A leucine on a helix of the universal stress protein from Actinomycetes marked the site for this nanobody, with several binder side chains gathered around it. Beside that helix lay a strand offering backbone hydrogen bonds, hydrophobic side chains and an aspartate.

Target sequence: MAVVVGFIPTPVGFDALDTARAQAESRGGPLIVLNVVHSNDEDDPRHASDGDLDAAADRLRGSAVRVDIRQETSDEDISDVLLDTVEKEKAELLVIGLRRERDVARHLLGITPQKLLLSAPCDVLVV

Starting nanobody: DVQLVESGGGLVQPGGSLRLSCAASGFTSSIYAMGWFRQAPGKEREFIGAIRVRSGNKFYAVSVKGRFTISRDNSKNTLYLQMNSLRPEDTAVYYCAALVRLSGEGLFRTYWGQGTLVTVSS

Predicted complex (target, then binder):
Amino acid sequence: MAVVVGFIPTPVGFDALDTARAQAESRGGPLIVLNVVHSNDEDDPRHASDGDLDAAADRLRGSAVRVDIRQETSDEDISDVLLDTVEKEKAELLVIGLRRERDVARHLLGITPQKLLLSAPCDVLVV
Amino acid sequence: DVQLVESGGGLVQPGGSLRLSCAASGFTSSIYAMGWFRQAPGKEREFIGAIRVRSGNKFYAVSVKGRFTISRDNSKNTLYLQMNSLRPEDTAVYYCAALVRLSGEGLFRTYWGQGTLVTVSS
């Protein structure tokens, strides 16, 4: 059963990869790692550089399940891209790393955690 | 038995107002947030707004900001949606949703009501 993790290149985001891998391995995989960025937003702190994506791959080296690392550039809401991926992959779990400080996430993302969590068609594990 | 029951839907003229209610019952785990969604015929489900139960913080979709107000009665475990200045494009089935924390380790699940129909037409 698929597990999707929304990845951002922060300490919490990297910790979420470890949690998501463990969940995927216990469920028989695969693990889908998705970094979503807006088209013209190179300064967005959620934008994973090639180095960040390499670090994510290194961190997940040796996983017992298939790991698929993706970066999608979109003009859509980031939450909609995550949720579309969950539906397409028929994932049973979405893992996201959120700062416990909701105000910082709101300022940087423009998305409320409540909208994403309420909209998910599967269980969500917040790291 | 976990249940969310919406009520208050009906026919209303453009420019009118309507208040929807959502009664929550049977929840043994803490409700983290509650929200409203709507789905018009032939369209995808649309987020309207949510309230974080503990803090009371509220969030609204741009399409309804300033016209719709979410509130919650803690003593009755009931969520409300006050809809003002209604337009024909507000015609939809309105759904209540509750986000429940399943465990202290950050696991969440969303529960849905059955929906209540709001029709805005002359």

Every structure and binding outcome here was a computer prediction, not a measurement. Residues were numbered sequentially along each chain, without an antibody scheme.

At the start, the binder's F37, F47, F59, L99 and T110 met the target's helix and its surroundings, from T112 to S119, including that leucine, L118. Binder CDR3 residues G106 to R109 ran along the target strand from D123 to V126. Each step made one mutation in the parent, the best design up to that point.

## Step 1: L99I

In CDR3, L99 rested against target L117 and L118. When L99I was assessed, the binder was predicted to fall far short of the parent. No reliable pose emerged, leaving the cause uncertain, though isoleucine's branch near the backbone may have fitted poorly. L99 stayed.

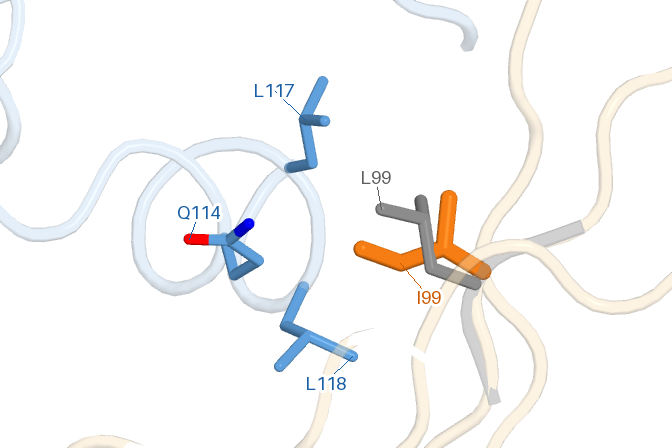
L99I near target Q114, L117 and L118, with the old side chain gray, the new one orange and target residues blue. The close-ups each come from a single predicted structure, whose polar contacts are dashed; some don't hold up in repeat predictions, and the text doesn't count them.

## Step 2: R54A

R54A shortened a CDR2 arginine that had no consistent target contact. With the parent as baseline, it raised predicted affinity. Alanine made no lasting contact either, so the contacts did not explain the gain. R54A was carried forward.

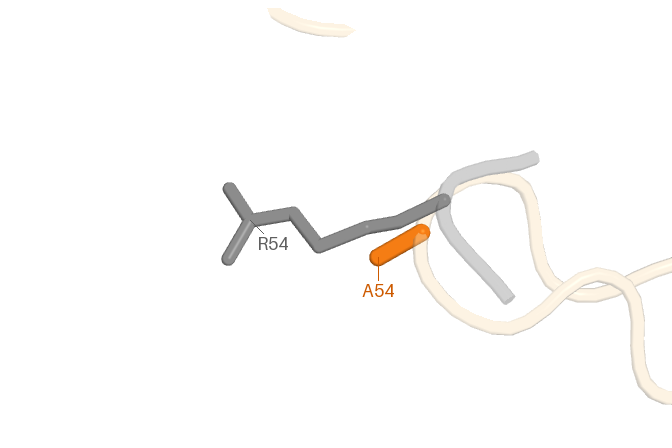
R54A, with no target residue close enough to draw.

## Step 3: F108Y

F108 in CDR3 formed a backbone hydrogen bond with target V124 and leaned on V126. The model's output for F108Y was impaired binding. Both contacts survived, so the cost may have come from placing a hydroxyl in hydrophobic surroundings. F108 was kept.

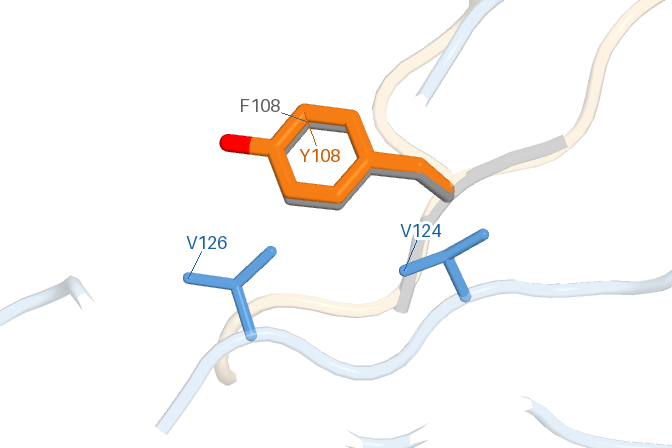
F108Y beside target V124 and V126.

## Step 4: R52N

R52 in CDR2 only grazed target Q114. Variant R52N behaved as an improved binder in the prediction. Asparagine settled against Q114, suggesting that a compact, neutral amide suited this polar neighbor better than a long, charged chain. The parent now carried R52N/R54A.

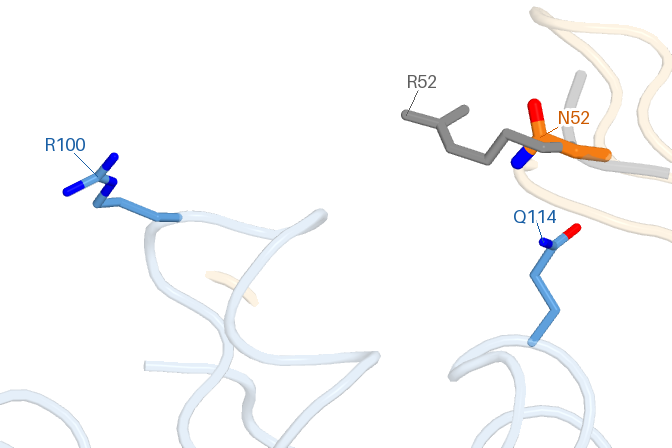
R52N with target R100 and Q114.

## Step 5: R109K

R109 in CDR3 lay against target D123 and formed a salt bridge with it. Set against the parent, R109K was a far weaker predicted binder, and it could not be placed with confidence. Lysine preserved the charge, so arginine's reach and its flat, hydrogen-bonding guanidinium group probably mattered too. R109 stayed.

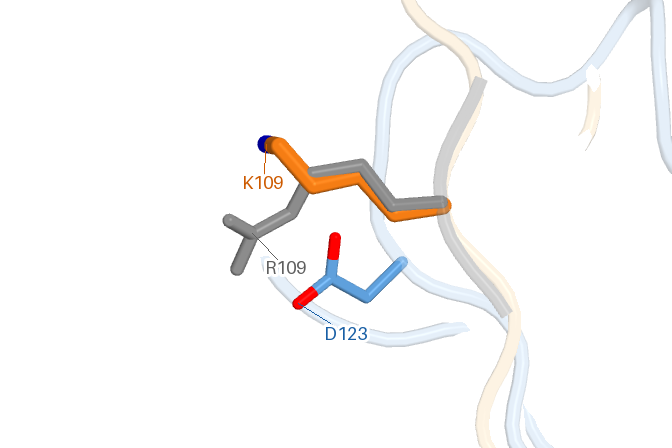
R109K beside target D123.

## Step 6: R109Y

R109Y put an aromatic ring in place of the same partner of target D123. On assessment, the modelled binder greatly underperformed the parent and was dropped. The pose moved, and tyrosine found no stable contact, consistent with the loss of an anchoring salt bridge.

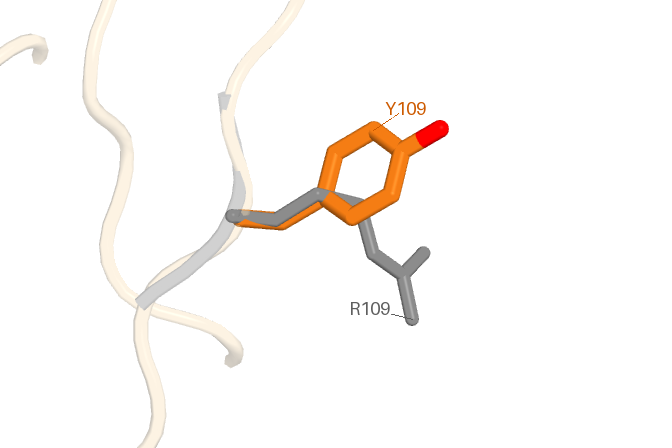
R109Y, with the old binder laid onto the new pose and no target residue near enough to draw.

## Step 7: L99I

L99I was tried again, now alongside R52N/R54A, where the leucine still met target L117 and L118. Relative to this parent, it sharply lowered predicted affinity. Again there was no trustworthy pose. The same result in two backgrounds suggested a need for leucine's shape as well as its hydrophobicity, and L99 remained.

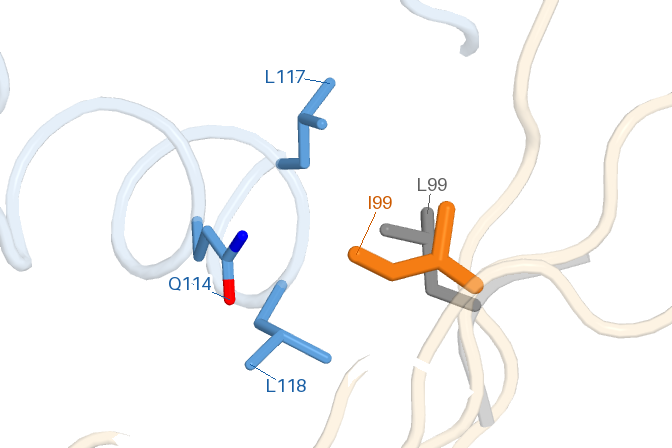
L99I with target Q114, L117 and L118.

## Step 8: L107R

L107 in CDR3 made a hydrophobic contact with target L125. For L107R, the model returned impaired binding. Arginine lay against target D123 instead and came close to target R27. Lost hydrophobic packing and repulsion between positive charges probably both contributed. The parent was unchanged.

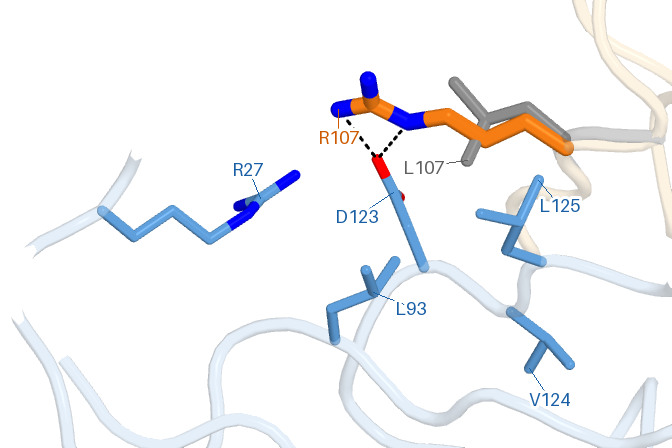
L107R among target R27, L93, D123, V124 and L125.

## Step 9: L107K

L107K replaced that leucine, the partner of target L125, with lysine. The variant behaved as a severely compromised binder in the model and was set aside. Lysine also met target D123 and approached R27, and this time the pose shifted. Positive charge again appeared to be a poor substitute for the hydrophobic contact.

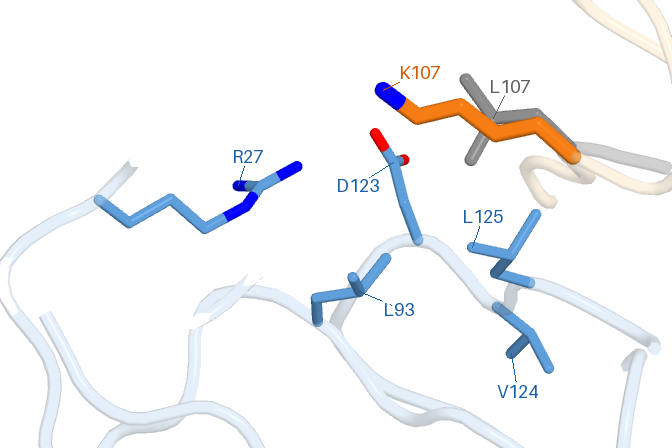
L107K among target R27, L93, D123, V124 and L125.

## Step 10: G35N

G35 in CDR1 made only glancing contact with target L118. Compared with the parent, G35N was predicted to be a much weaker binder.

Asparagine hydrogen-bonded to the L118 backbone, but the pose changed. Binder Y32, A33 and F47 gained contacts with target L117, L118 and S119, respectively. Meanwhile, binder F37 lost target L118, F47 lost target K115, and T110 lost its hydrogen bond to the target L117 backbone. The added side chain probably lacked room, so one new bond came at the expense of the original arrangement. G35 was retained.

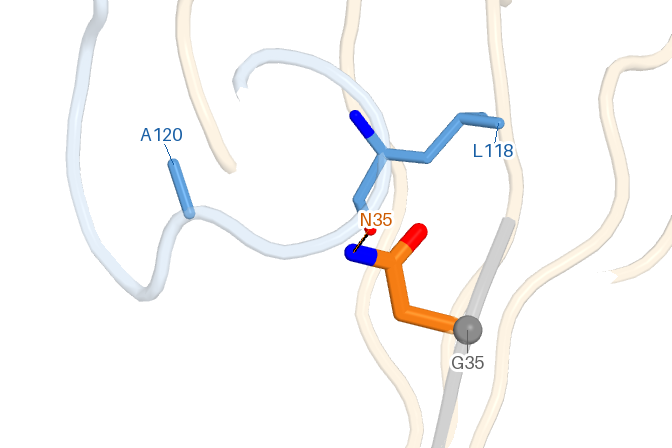
G35N near target L118 and A120, with the old binder laid onto the new pose.

## Step 11: N52H

N52H exchanged the CDR2 asparagine resting on target Q114 for histidine. Once assessed, the binder was predicted to perform about like the parent. Histidine held the Q114 contact, suggesting that another modestly sized polar group could serve. N52 stayed in the parent.

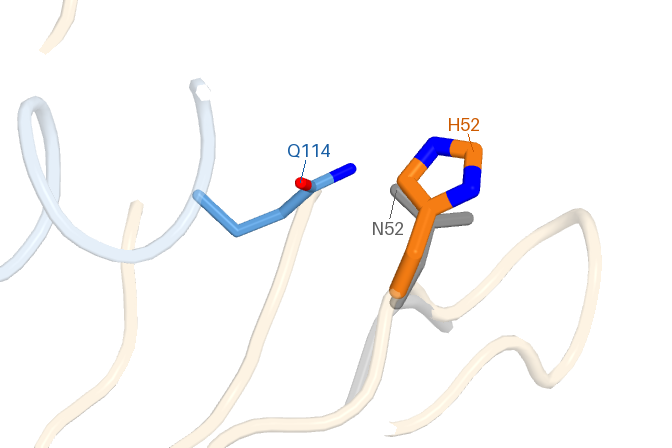
N52H beside target Q114.

## Step 12: L107I

L107I changed the branching of the side chain that met target L125. Against the parent baseline, it reduced computed affinity. Isoleucine still reached L125 and also touched target D123. Since no charge had been added, shape seemed to matter here as well. L107 was kept.

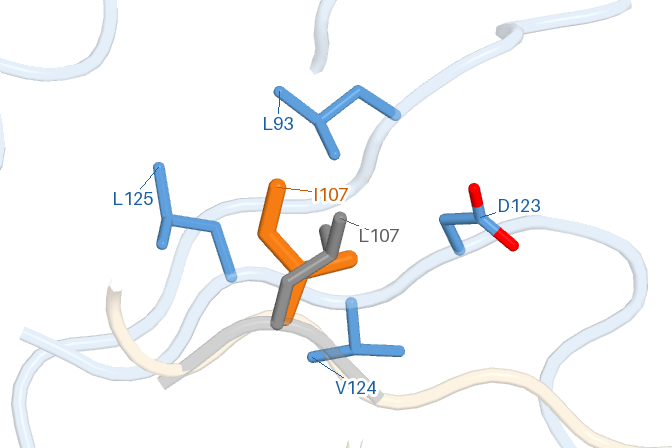
L107I with target L93, D123, V124 and L125.

## Step 13: A97L

A97, at the base of CDR3, just brushed target L118. The model reported heavily impaired binding for A97L. Leucine made no more than the same marginal contact, while binder T110 lost its packing against L118. The extra bulk may have disturbed neighboring residues without adding useful contact. A97 remained.

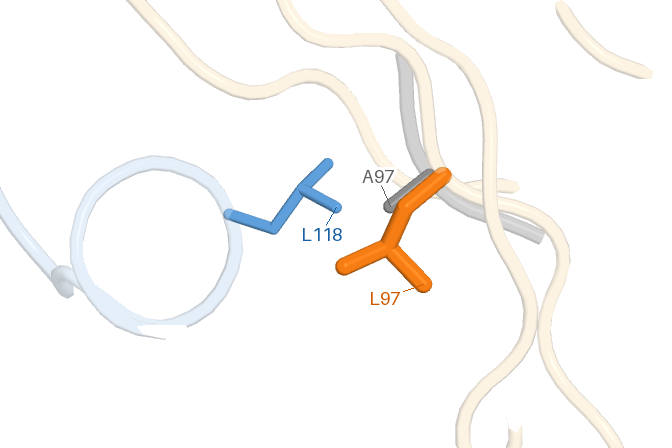
A97L near target L118.

## Step 14: R109D

R109D reversed the charge of the arginine bridged to target D123. In the prediction, the variant behaved as a badly compromised binder, and no dependable pose was found. A short acidic side chain could not recreate the salt bridge and would be expected to repel D123. The mutation was discarded.

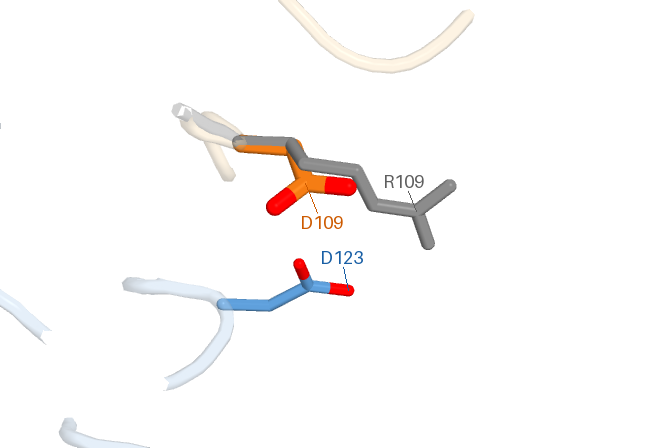
R109D near target D123, with the variant laid onto the earlier design's pose.

## Step 15: Y32A

Y32 in CDR1 scarcely reached target Q114. The Y32A variant, set against the parent, was a stronger predicted binder. Alanine had no persistent target contact, so no new interaction accounted for the gain, although removing the ring may have eased crowding. The parent became Y32A/R52N/R54A.

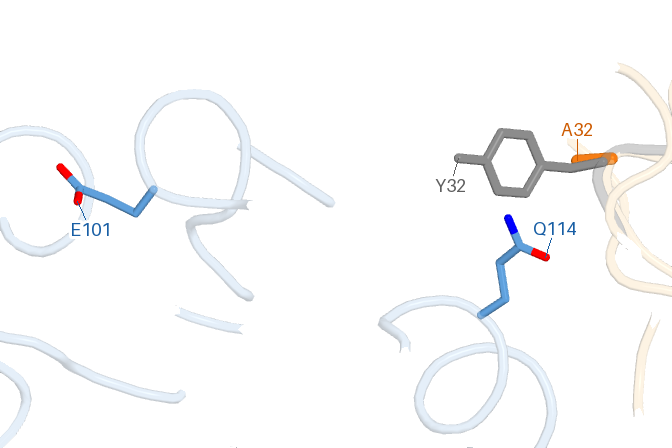
Y32A with target E101 and Q114.

## Step 16: N52Y

N52Y placed a large ring where asparagine met target Q114. The assessed binder underperformed the parent in the model. Tyrosine kept the contact and added a hydrogen bond to Q114, but binder F108 lost a contact with target L117 that it made in the parent. Bulk in CDR2 may therefore have unsettled CDR3. N52 was retained.

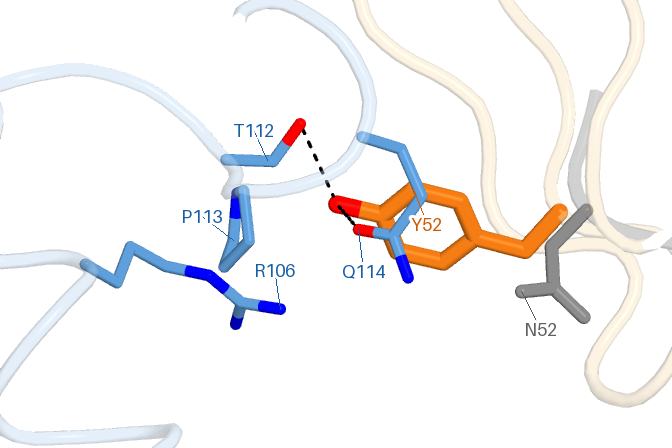
N52Y with target R106, T112, P113 and Q114.

## Step 17: N52W

N52W put a still larger ring at the position facing target Q114. With the parent as reference, it lowered expected affinity. Tryptophan lay against Q114, but binder F108 again lost target L117, and T110 lost its hydrogen bond to the target L118 backbone. This supported a size limit at position 52, and the parent stood.

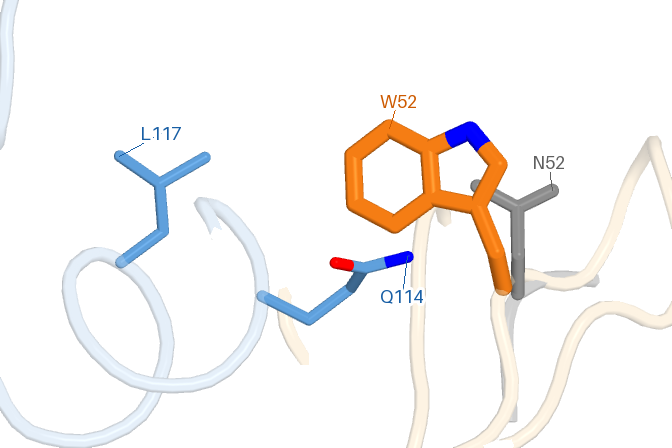
N52W with target Q114 and L117.

## Step 18: I51H

I51 in CDR2 had only a faint contact with target Q114. The model's output for I51H was essentially unaltered binding. Histidine was just as peripheral, which probably explained the tolerance. The mutation was not carried forward.

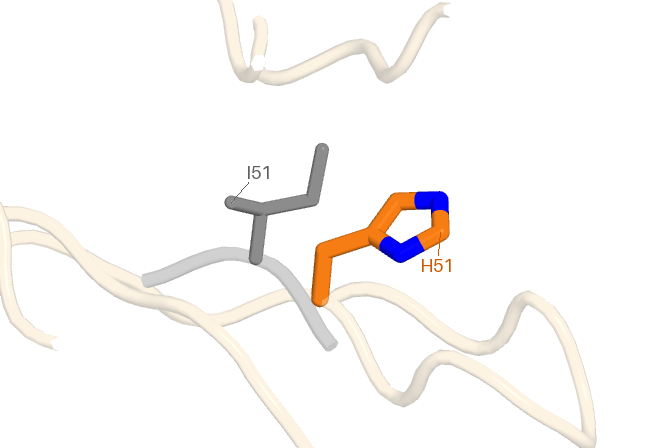
I51H, with no target residue close enough to show.

## The final design and its interface

The best design overall was Y32A/R52N/R54A, which ranked far above the start in predicted binding and had a confidently modelled interface.

Final sequence: DVQLVESGGGLVQPGGSLRLSCAASGFTSSIAAMGWFRQAPGKEREFIGAINVASGNKFYAVSVKGRFTISRDNSKNTLYLQMNSLRPEDTAVYYCAALVRLSGEGLFRTYWGQGTLVTVSS

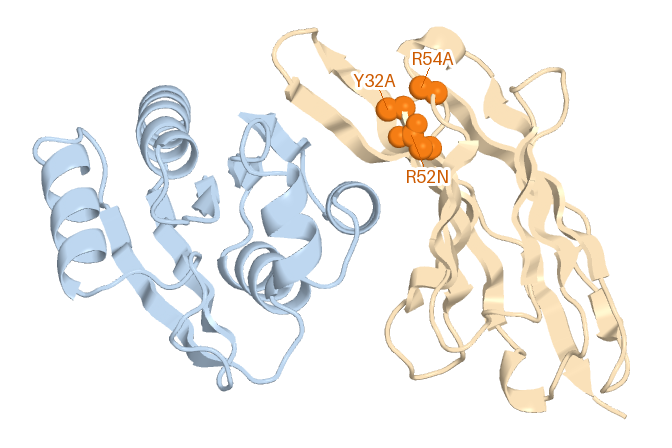
The whole final complex, with the target pale blue, the binder pale orange and the side chains of Y32A/R52N/R54A as orange spheres.

At the target helix, the predictions favored a close hydrophobic fit. Binder L99 covered target L117 and L118, and even isoleucine was a poor replacement. Binder F37 met target L118 and S119, F47 met target K115, and T110 hydrogen-bonded to the backbone of target L117 and L118, though these three binder positions were never varied. Near target L118, the small G35 and A97 were strongly preferred to the larger residues tried.

Along the target strand, the favored design paired the backbones of binder G106 and F108 with target V126 and V124. The predictions preferred leucine at 107 against target L125, phenylalanine over tyrosine at 108, and arginine at 109 for the salt bridge to target D123. At the rim, they favored a compact polar residue at 52, asparagine or histidine, against target Q114, with alanine at 32 and 54.

They disfavored positive charge at 107 near target R27, isoleucine in place of either interface leucine, every replacement tried for R109, and large side chains at 52. An extra hydrogen bond did not improve predicted binding when it came with the loss of existing contacts around target L117 and L118.